Target, a SnoaL-like domain-containing protein from Flavobacteriaceae: MEDFKKIWNDWCESWTITNNTEREQELQKFIAEDFKYTDPLQAVNGRAQISDYIGQFQEQFPGTTFVPTKILSHHDRYLIKWDMLNEKNEVVDDGTSFALVEDNRLKDITGFFDVENYPNL

Starting nanobody, numbered sequentially along its chain: EVQLVESGGGLVQAGGSLRLSCAASGSLIMFSTVGWYRQAPGKQRVVVASIKPDGSTKYSNSVKGRFTISRDNAKNTVYLQMNSLKPEDTAVYYCWLKIVFGGEYWGQGTQVTVSS

Co-folded model of the target and the binder:
Amino acid sequence: MEDFKKIWNDWCESWTITNNTEREQELQKFIAEDFKYTDPLQAVNGRAQISDYIGQFQEQFPGTTFVPTKILSHHDRYLIKWDMLNEKNEVVDDGTSFALVEDNRLKDITGFFDVENYPNL
Amino acid sequence: EVQLVESGGGLVQAGGSLRLSCAASGSLIMFSTVGWYRQAPGKQRVVVASIKPDGSTKYSNSVKGRFTISRDNAKNTVYLQMNSLKPEDTAVYYCWLKIVFGGEYWGQGTQVTVSS
């Protein structure tokens, strides 16, 4: 659990690194080479693609951070509840991620948060 | 500022086809649910189709099987392919965009007129 909390903190901090090359270099320290990331907006594979996706996210939501509020785990599987904070550190949304760890590296992250399809359909 | 530009409207005979486009600024389509609404003269604006960032779609019963919504994230554009058009499809069609974690925006509208 303590090892995972450090990995998850490093993962959350990678979403604040604005230089794409620097971000990818930090990510390679704790994500697998064949890392898979999926959320309601995008599915990407590998270190370069996730670094690029984070950069696109930062362009749209500058100054955004993610803070874990609860971590549950069993059998090297992790469920993380998190808050999304704006640049003023106000909570503006929340979500849940499922993470797999292999060889002390993040192997797979699946994020879940609401995306309304359409309110009157 | 978010800008939505609709195009592709016009006059068409019943049974014909039109393709509407909605181009958005920046990379907004990637982070948004997008839909098409229409408003016939004297009627309320109603939804006809929507598409989520993951590609999942929904349609009103009145257009199912005739209209197809699609997205192209690389071009930051959403399309509405309208086939087998009927006079009752005559309306101003509006692009609608809801940014995940953000606000919603409307285009100016494009007129579609279907003659009998």

The target site includes a largely hydrophobic patch (Leu41, Tyr53, Phe57, Phe61, Met84, Phe113), bordered by polar Gln56, Gln60 and Asp93, and a loop running from Val115 to Leu121. All structures and binding outcomes here come from computation, not measurement. Each candidate edits the parent, the best design so far.

## Candidate 1

Binder Phe31 (CDR1) lies against target Leu41, Tyr53, Gln56, Phe57, Gln60 and Phe61. In CDR2, Pro53 meets target Leu41 and Val115, and Lys58 meets Leu121. Phe101 (CDR3) covers target Phe61, Met84, Asp93 and Phe113. What do F31L, P53D, K58F and F101L do together?

Prediction: A large loss, with no reliable placement on the target. Removing aromatic rings and putting charge beside hydrophobic residues could both hurt, but the edits are not separated here.

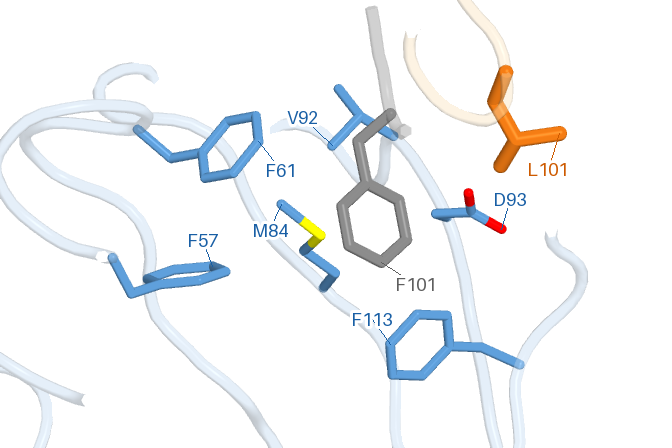
F101L, overlaid on the parent's pose near target Phe61, Met84 and Phe113, with the old side chain gray, the new orange and target residues blue. In every panel, a dashed line is a polar contact in that particular model; the description keeps to bonds found in a majority of the models.

## Candidate 2

Binder Val100 (CDR3) touches target Leu41, Phe113 and Val115. How does V100L fare?

Prediction: It ranks worse, and its pose is uncertain. Leucine is also hydrophobic, so its greater length or different branching may be the problem.

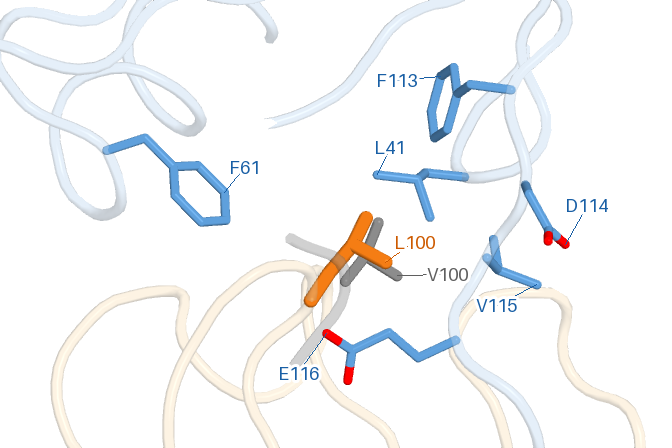
V100L near target Leu41, Phe113 and Val115.

## Candidate 3

Binder Phe101 rests on target Phe61, Met84, Asp93 and Phe113. What follows from F101W?

Prediction: The calculation favors it, and it becomes the parent. Trp101 keeps those partners, reaches target Leu41 and Phe57, and hydrogen-bonds to Asp93. The indole probably fills the patch better while its NH satisfies the carboxylate.

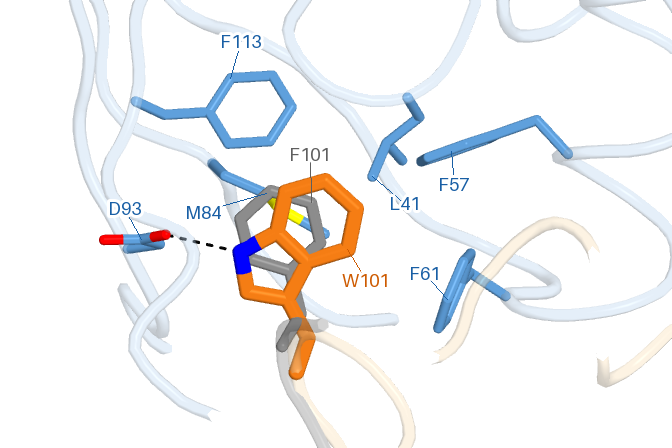
F101W among target Leu41, Phe57, Phe61 and Asp93.

## Candidate 4

Binder Leu28 (CDR1) only grazes target Gln60. Does L28R matter?

Prediction: It is a predicted gain, carried forward. Arg28 also just grazes Gln60, so its own contacts do not explain the result. Elsewhere, binder Ser27 gains a hydrogen bond to target Gln60, and binder Lys98 meets target Tyr118.

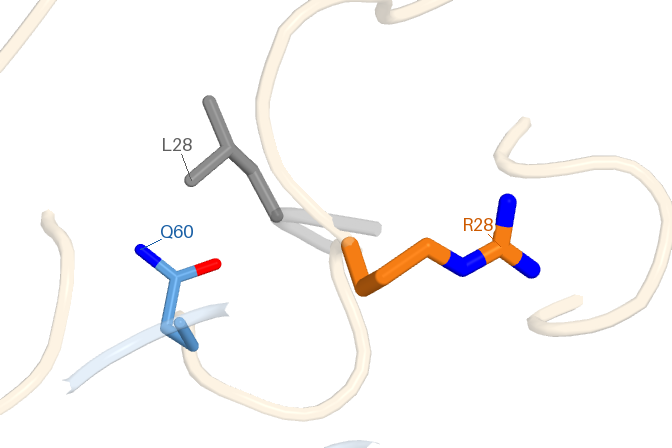
L28R beside target Gln60.

## Candidate 5

Binder Phe31 sits among target Leu41, Tyr53, Phe57 and Phe61. What happens with F31G?

Prediction: It ranks far worse, with no dependable pose. Losing the side chain probably leaves a hydrophobic gap and may loosen CDR1.

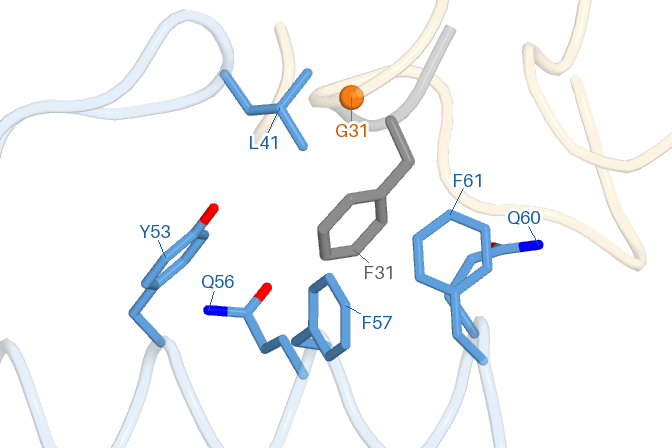
F31G, overlaid on the parent's pose near target Tyr53, Phe57 and Phe61.

## Candidate 6

Binder Met30 (CDR1) contacts target Gln42, Tyr53 and Gln56, while Thr33 (CDR1) hydrogen-bonds to the target's Glu116 backbone. Lys52 (CDR2) meets target Asn117, and Trp101 fills the hydrophobic patch. How do M30I, T33V, K52D and W101F compare?

Prediction: The set is inferior by the score. Ile30 and Val33 merely brush the target, Asp52 has no stable partner, and Phe101 gives up target Leu41, Phe57 and the Asp93 hydrogen bond. Any of these could contribute.

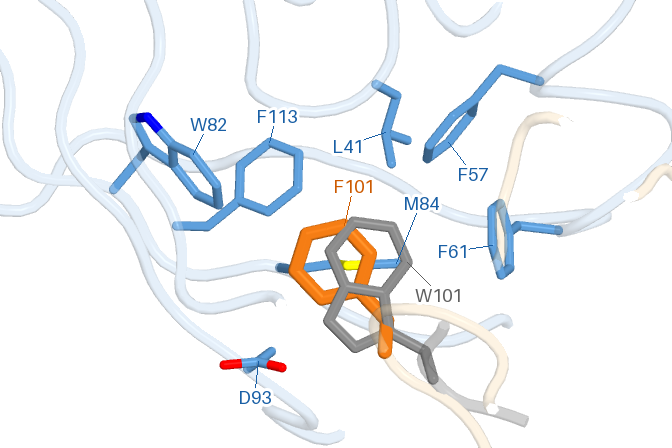
W101F near target Phe57, Phe61, Met84 and Asp93.

## Candidate 7

Binder Trp101 reaches target Leu41 and Phe57 and hydrogen-bonds to Asp93. What does W101F do alone?

Prediction: The calculation disfavors it. Those interactions disappear, although Phe101 still touches target Phe61, Met84, Asp93 and Phe113. This mirrors candidate 3 and suggests that the indole's reach and donor are useful.

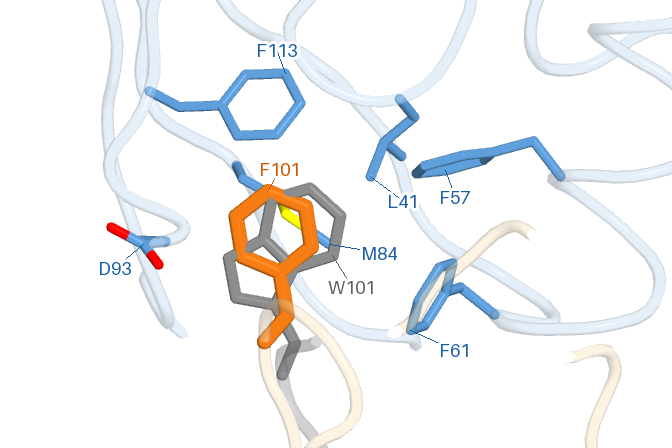
W101F with target Leu41, Phe57 and Asp93.

## Candidate 8

Binder Phe31 presses against target aromatics Tyr53, Phe57 and Phe61. What about F31L by itself?

Prediction: A large loss results, and the binder cannot be placed reliably. Hydrophobicity alone seems insufficient, perhaps because leucine lacks a broad, flat face. This edit could by itself account for candidate 1's outcome.

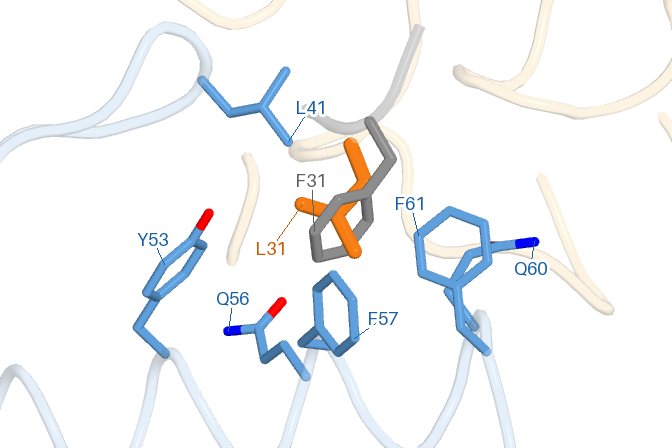
F31L among target Leu41, Tyr53, Phe57 and Phe61.

## Candidate 9

Binder Ser32 (CDR1) has no lasting target contact. Thr33 hydrogen-bonds to the target's Glu116 backbone, Ser50 (CDR2) hydrogen-bonds to target Asn117, and Pro53 touches target Leu41 and Val115. What comes of S32A, T33V, S50G and P53Y?

Prediction: The combination is superior by the score and becomes the parent. Ala32 stays clear of the target, Val33 lies against Glu116 and Asn117, Gly50 skims the loop, and Tyr53 keeps the proline's partners. Target Tyr118 leaves binder Trp96 and Lys98 for Lys52, Lys58 and a hydrogen bond with Ser56. The loop may sit better against CDR2, though no single edit can be credited.

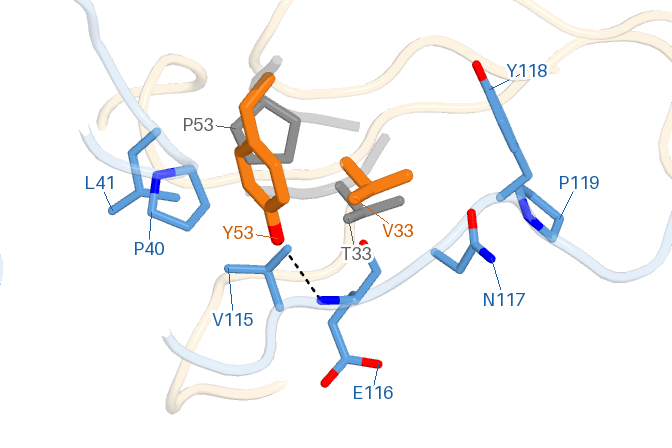
P53Y and T33V near target Leu41, Val115, Glu116 and Asn117.

## Candidate 10

Binder Ser27 (CDR1) hydrogen-bonds to target Gln60, and Val33 meets target Glu116 and Asn117. Ile51 (CDR2) brushes target Tyr118, while Lys98 (CDR3) forms a salt bridge with target Glu116. Where do S27W, V33F, I51Q and K98Q lead?

Prediction: They are strongly disfavored by the calculation. Trp27 contacts target Gln60 and Phe61, Phe33 adds Val115, and Gln51 has no steady partner. The Glu116 salt bridge and binder Ser56's bond to Tyr118 vanish, although binder Arg28 now pairs with target Glu59. A disturbed grip on the loop may outweigh the new contacts.

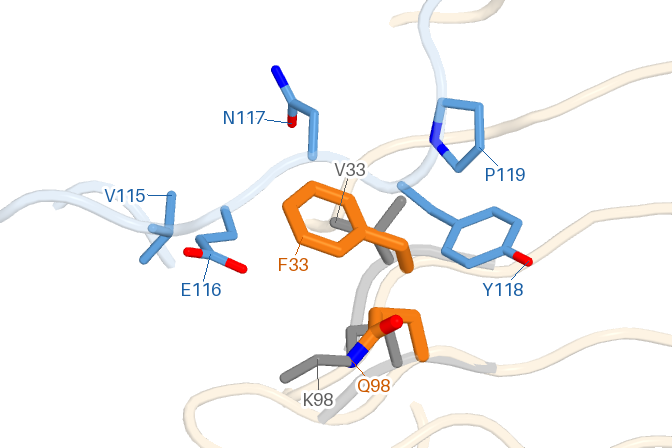
V33F and K98Q along target Val115 to Pro119.

## Candidate 11

Binder Phe31 contacts target Gln56 and Gln60 as well as Leu41 and the neighboring aromatics. How does F31D rank?

Prediction: Far worse, with no trustworthy pose. Aspartate removes the ring and would probably be costly to desolvate in these mostly hydrophobic surroundings.

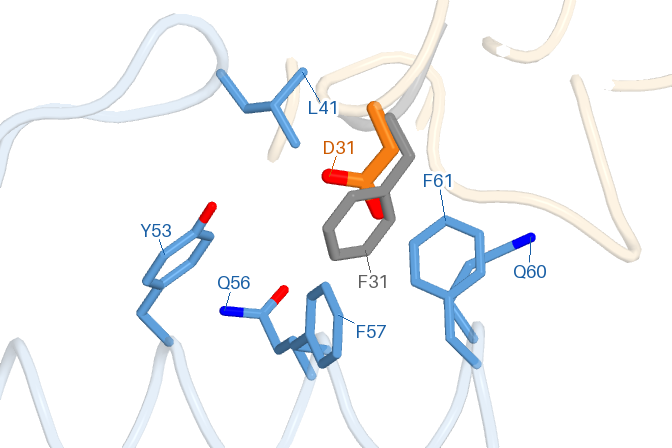
F31D, overlaid on the parent's pose near target Leu41, Gln56, Phe57 and Gln60.

## Candidate 12

Binder Phe31 spans target Leu41, Tyr53, Gln56, Phe57, Gln60 and Phe61. What is the effect of adding a hydroxyl with F31Y?

Prediction: The predicted loss is large. Tyr31 hydrogen-bonds to the target's Phe57 backbone but no longer packs against Tyr53, Gln56 or Phe57. The hydroxyl may force the ring out of a closely fitting space.

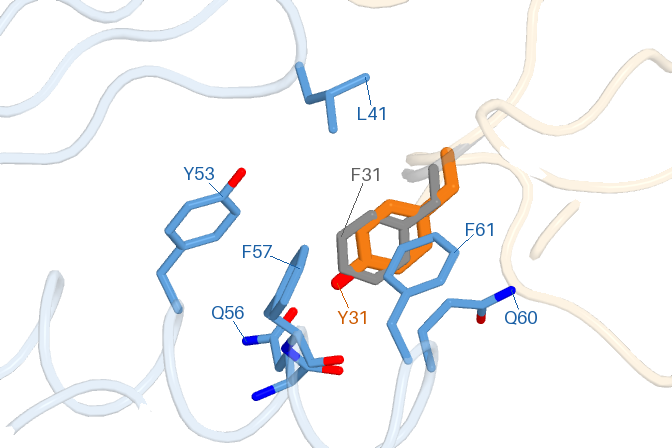
F31Y with target Tyr53, Gln56, Phe57 and Phe61.

## Candidate 13

Binder Ser27 bonds to target Gln60, Val33 meets target Glu116 and Asn117, and binder Tyr53 touches target Leu41 and Val115. Trp96 (CDR3) rests on target Pro119. What do S27T, V33S, Y53K and W96V yield?

Prediction: This candidate is far inferior by the score, and its placement is unresolved. Lost nonpolar surface and a charge beside target Leu41 are plausible causes, but none is isolated.

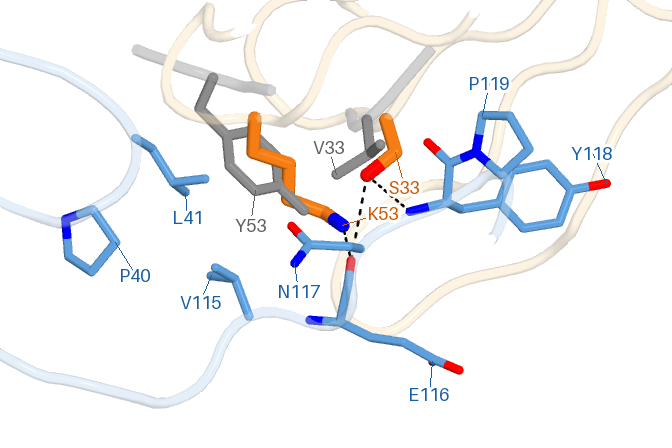
Y53K and V33S near target Leu41, Val115, Glu116 and Asn117.

## Candidate 14

Binder Trp101 combines a hydrogen bond to target Asp93 with packing that extends to Leu41, Phe57 and Phe113. How does W101Y compare?

Prediction: It ranks worse. Tyr101 still bonds to Asp93 and touches target Phe61 and Met84, but loses Leu41, Phe57 and Phe113. The hydrogen bond apparently cannot make up for the smaller ring.

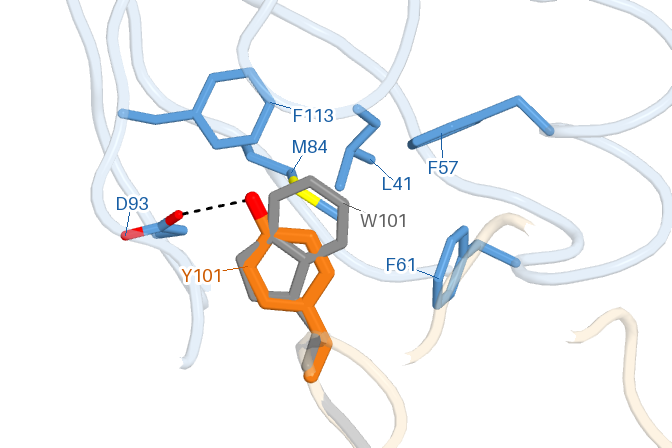
W101Y among target Phe57, Phe61, Asp93 and Phe113.

## Candidate 15

Binder Tyr59 (CDR2) makes only glancing contact with target Leu121. What does Y59A change?

Prediction: The ranking is about level, and the parent stays. Ala59 makes the same faint contact, suggesting that the ring contributes little to this interface.

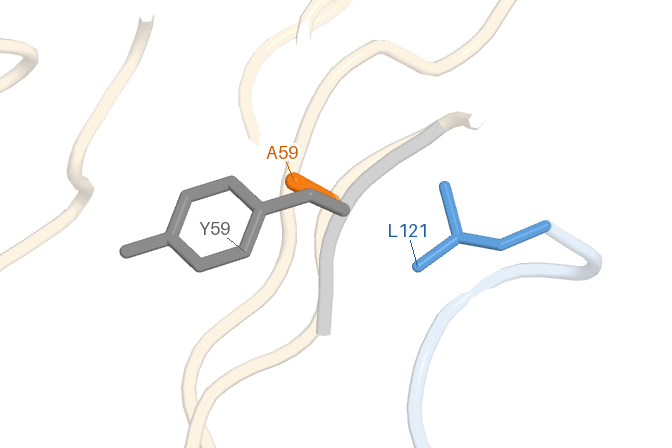
Y59A beside target Leu121.

## Candidate 16

Binder Thr57 (CDR2) hydrogen-bonds through its backbone to target Tyr118. Does T57Y make a difference?

Prediction: The calculation is essentially indifferent, so the edit is not adopted. Tyr57 keeps the bond, probably because it does not depend on the side chain.

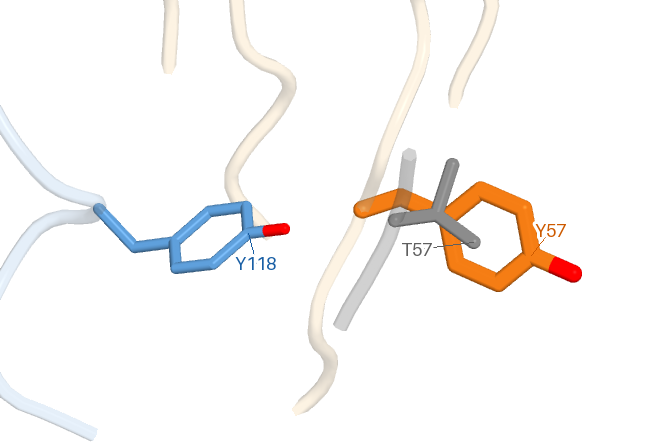
T57Y beside target Tyr118.

## The final design

Candidate 9 is the best overall, carrying L28R, S32A, T33V, S50G, P53Y and F101W. It ranks far better than the start, with moderate confidence in its predicted interface.

Final sequence: EVQLVESGGGLVQAGGSLRLSCAASGSRIMFAVVGWYRQAPGKQRVVVAGIKYDGSTKYSNSVKGRFTISRDNAKNTVYLQMNSLKPEDTAVYYCWLKIVWGGEYWGQGTQVTVSS

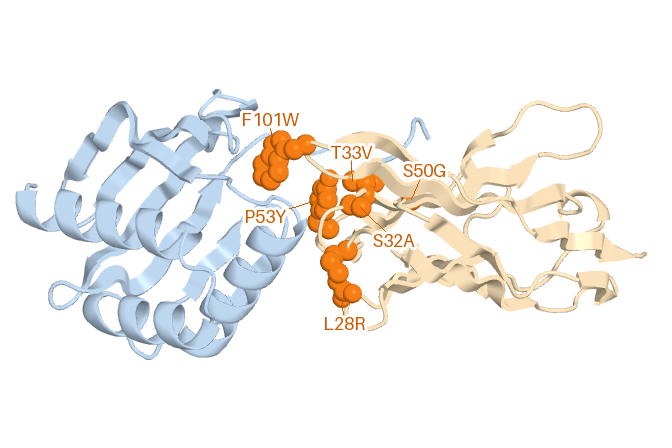
The final complex, with the target pale blue, the binder pale orange and side chains that differ from the start as orange spheres.

## What this target wants

The predictions favor a binder anchored by aromatic side chains at positions 31 and 101. Phe31 fits against target Leu41, Tyr53, Phe57 and Phe61, where glycine, leucine, aspartate and even tyrosine bring large predicted losses. Tryptophan at 101 pairs broad packing with a hydrogen bond to target Asp93, and outranks phenylalanine and tyrosine. Valine is preferred to leucine at 100, and arginine to leucine at 28, the latter for unclear reasons.

Along the target loop, the favored design has Val33 against Glu116 and Asn117, Lys98 paired with Glu116, and CDR2 holding Tyr118, while binder Tyr53 covers target Leu41 and Val115. These features were tested only in groups, so their separate worth is uncertain. Binder positions 57 and 59 tolerate the changes tried. Above all, the predictions argue against shrinking either anchor or trading its packing for a polar contact.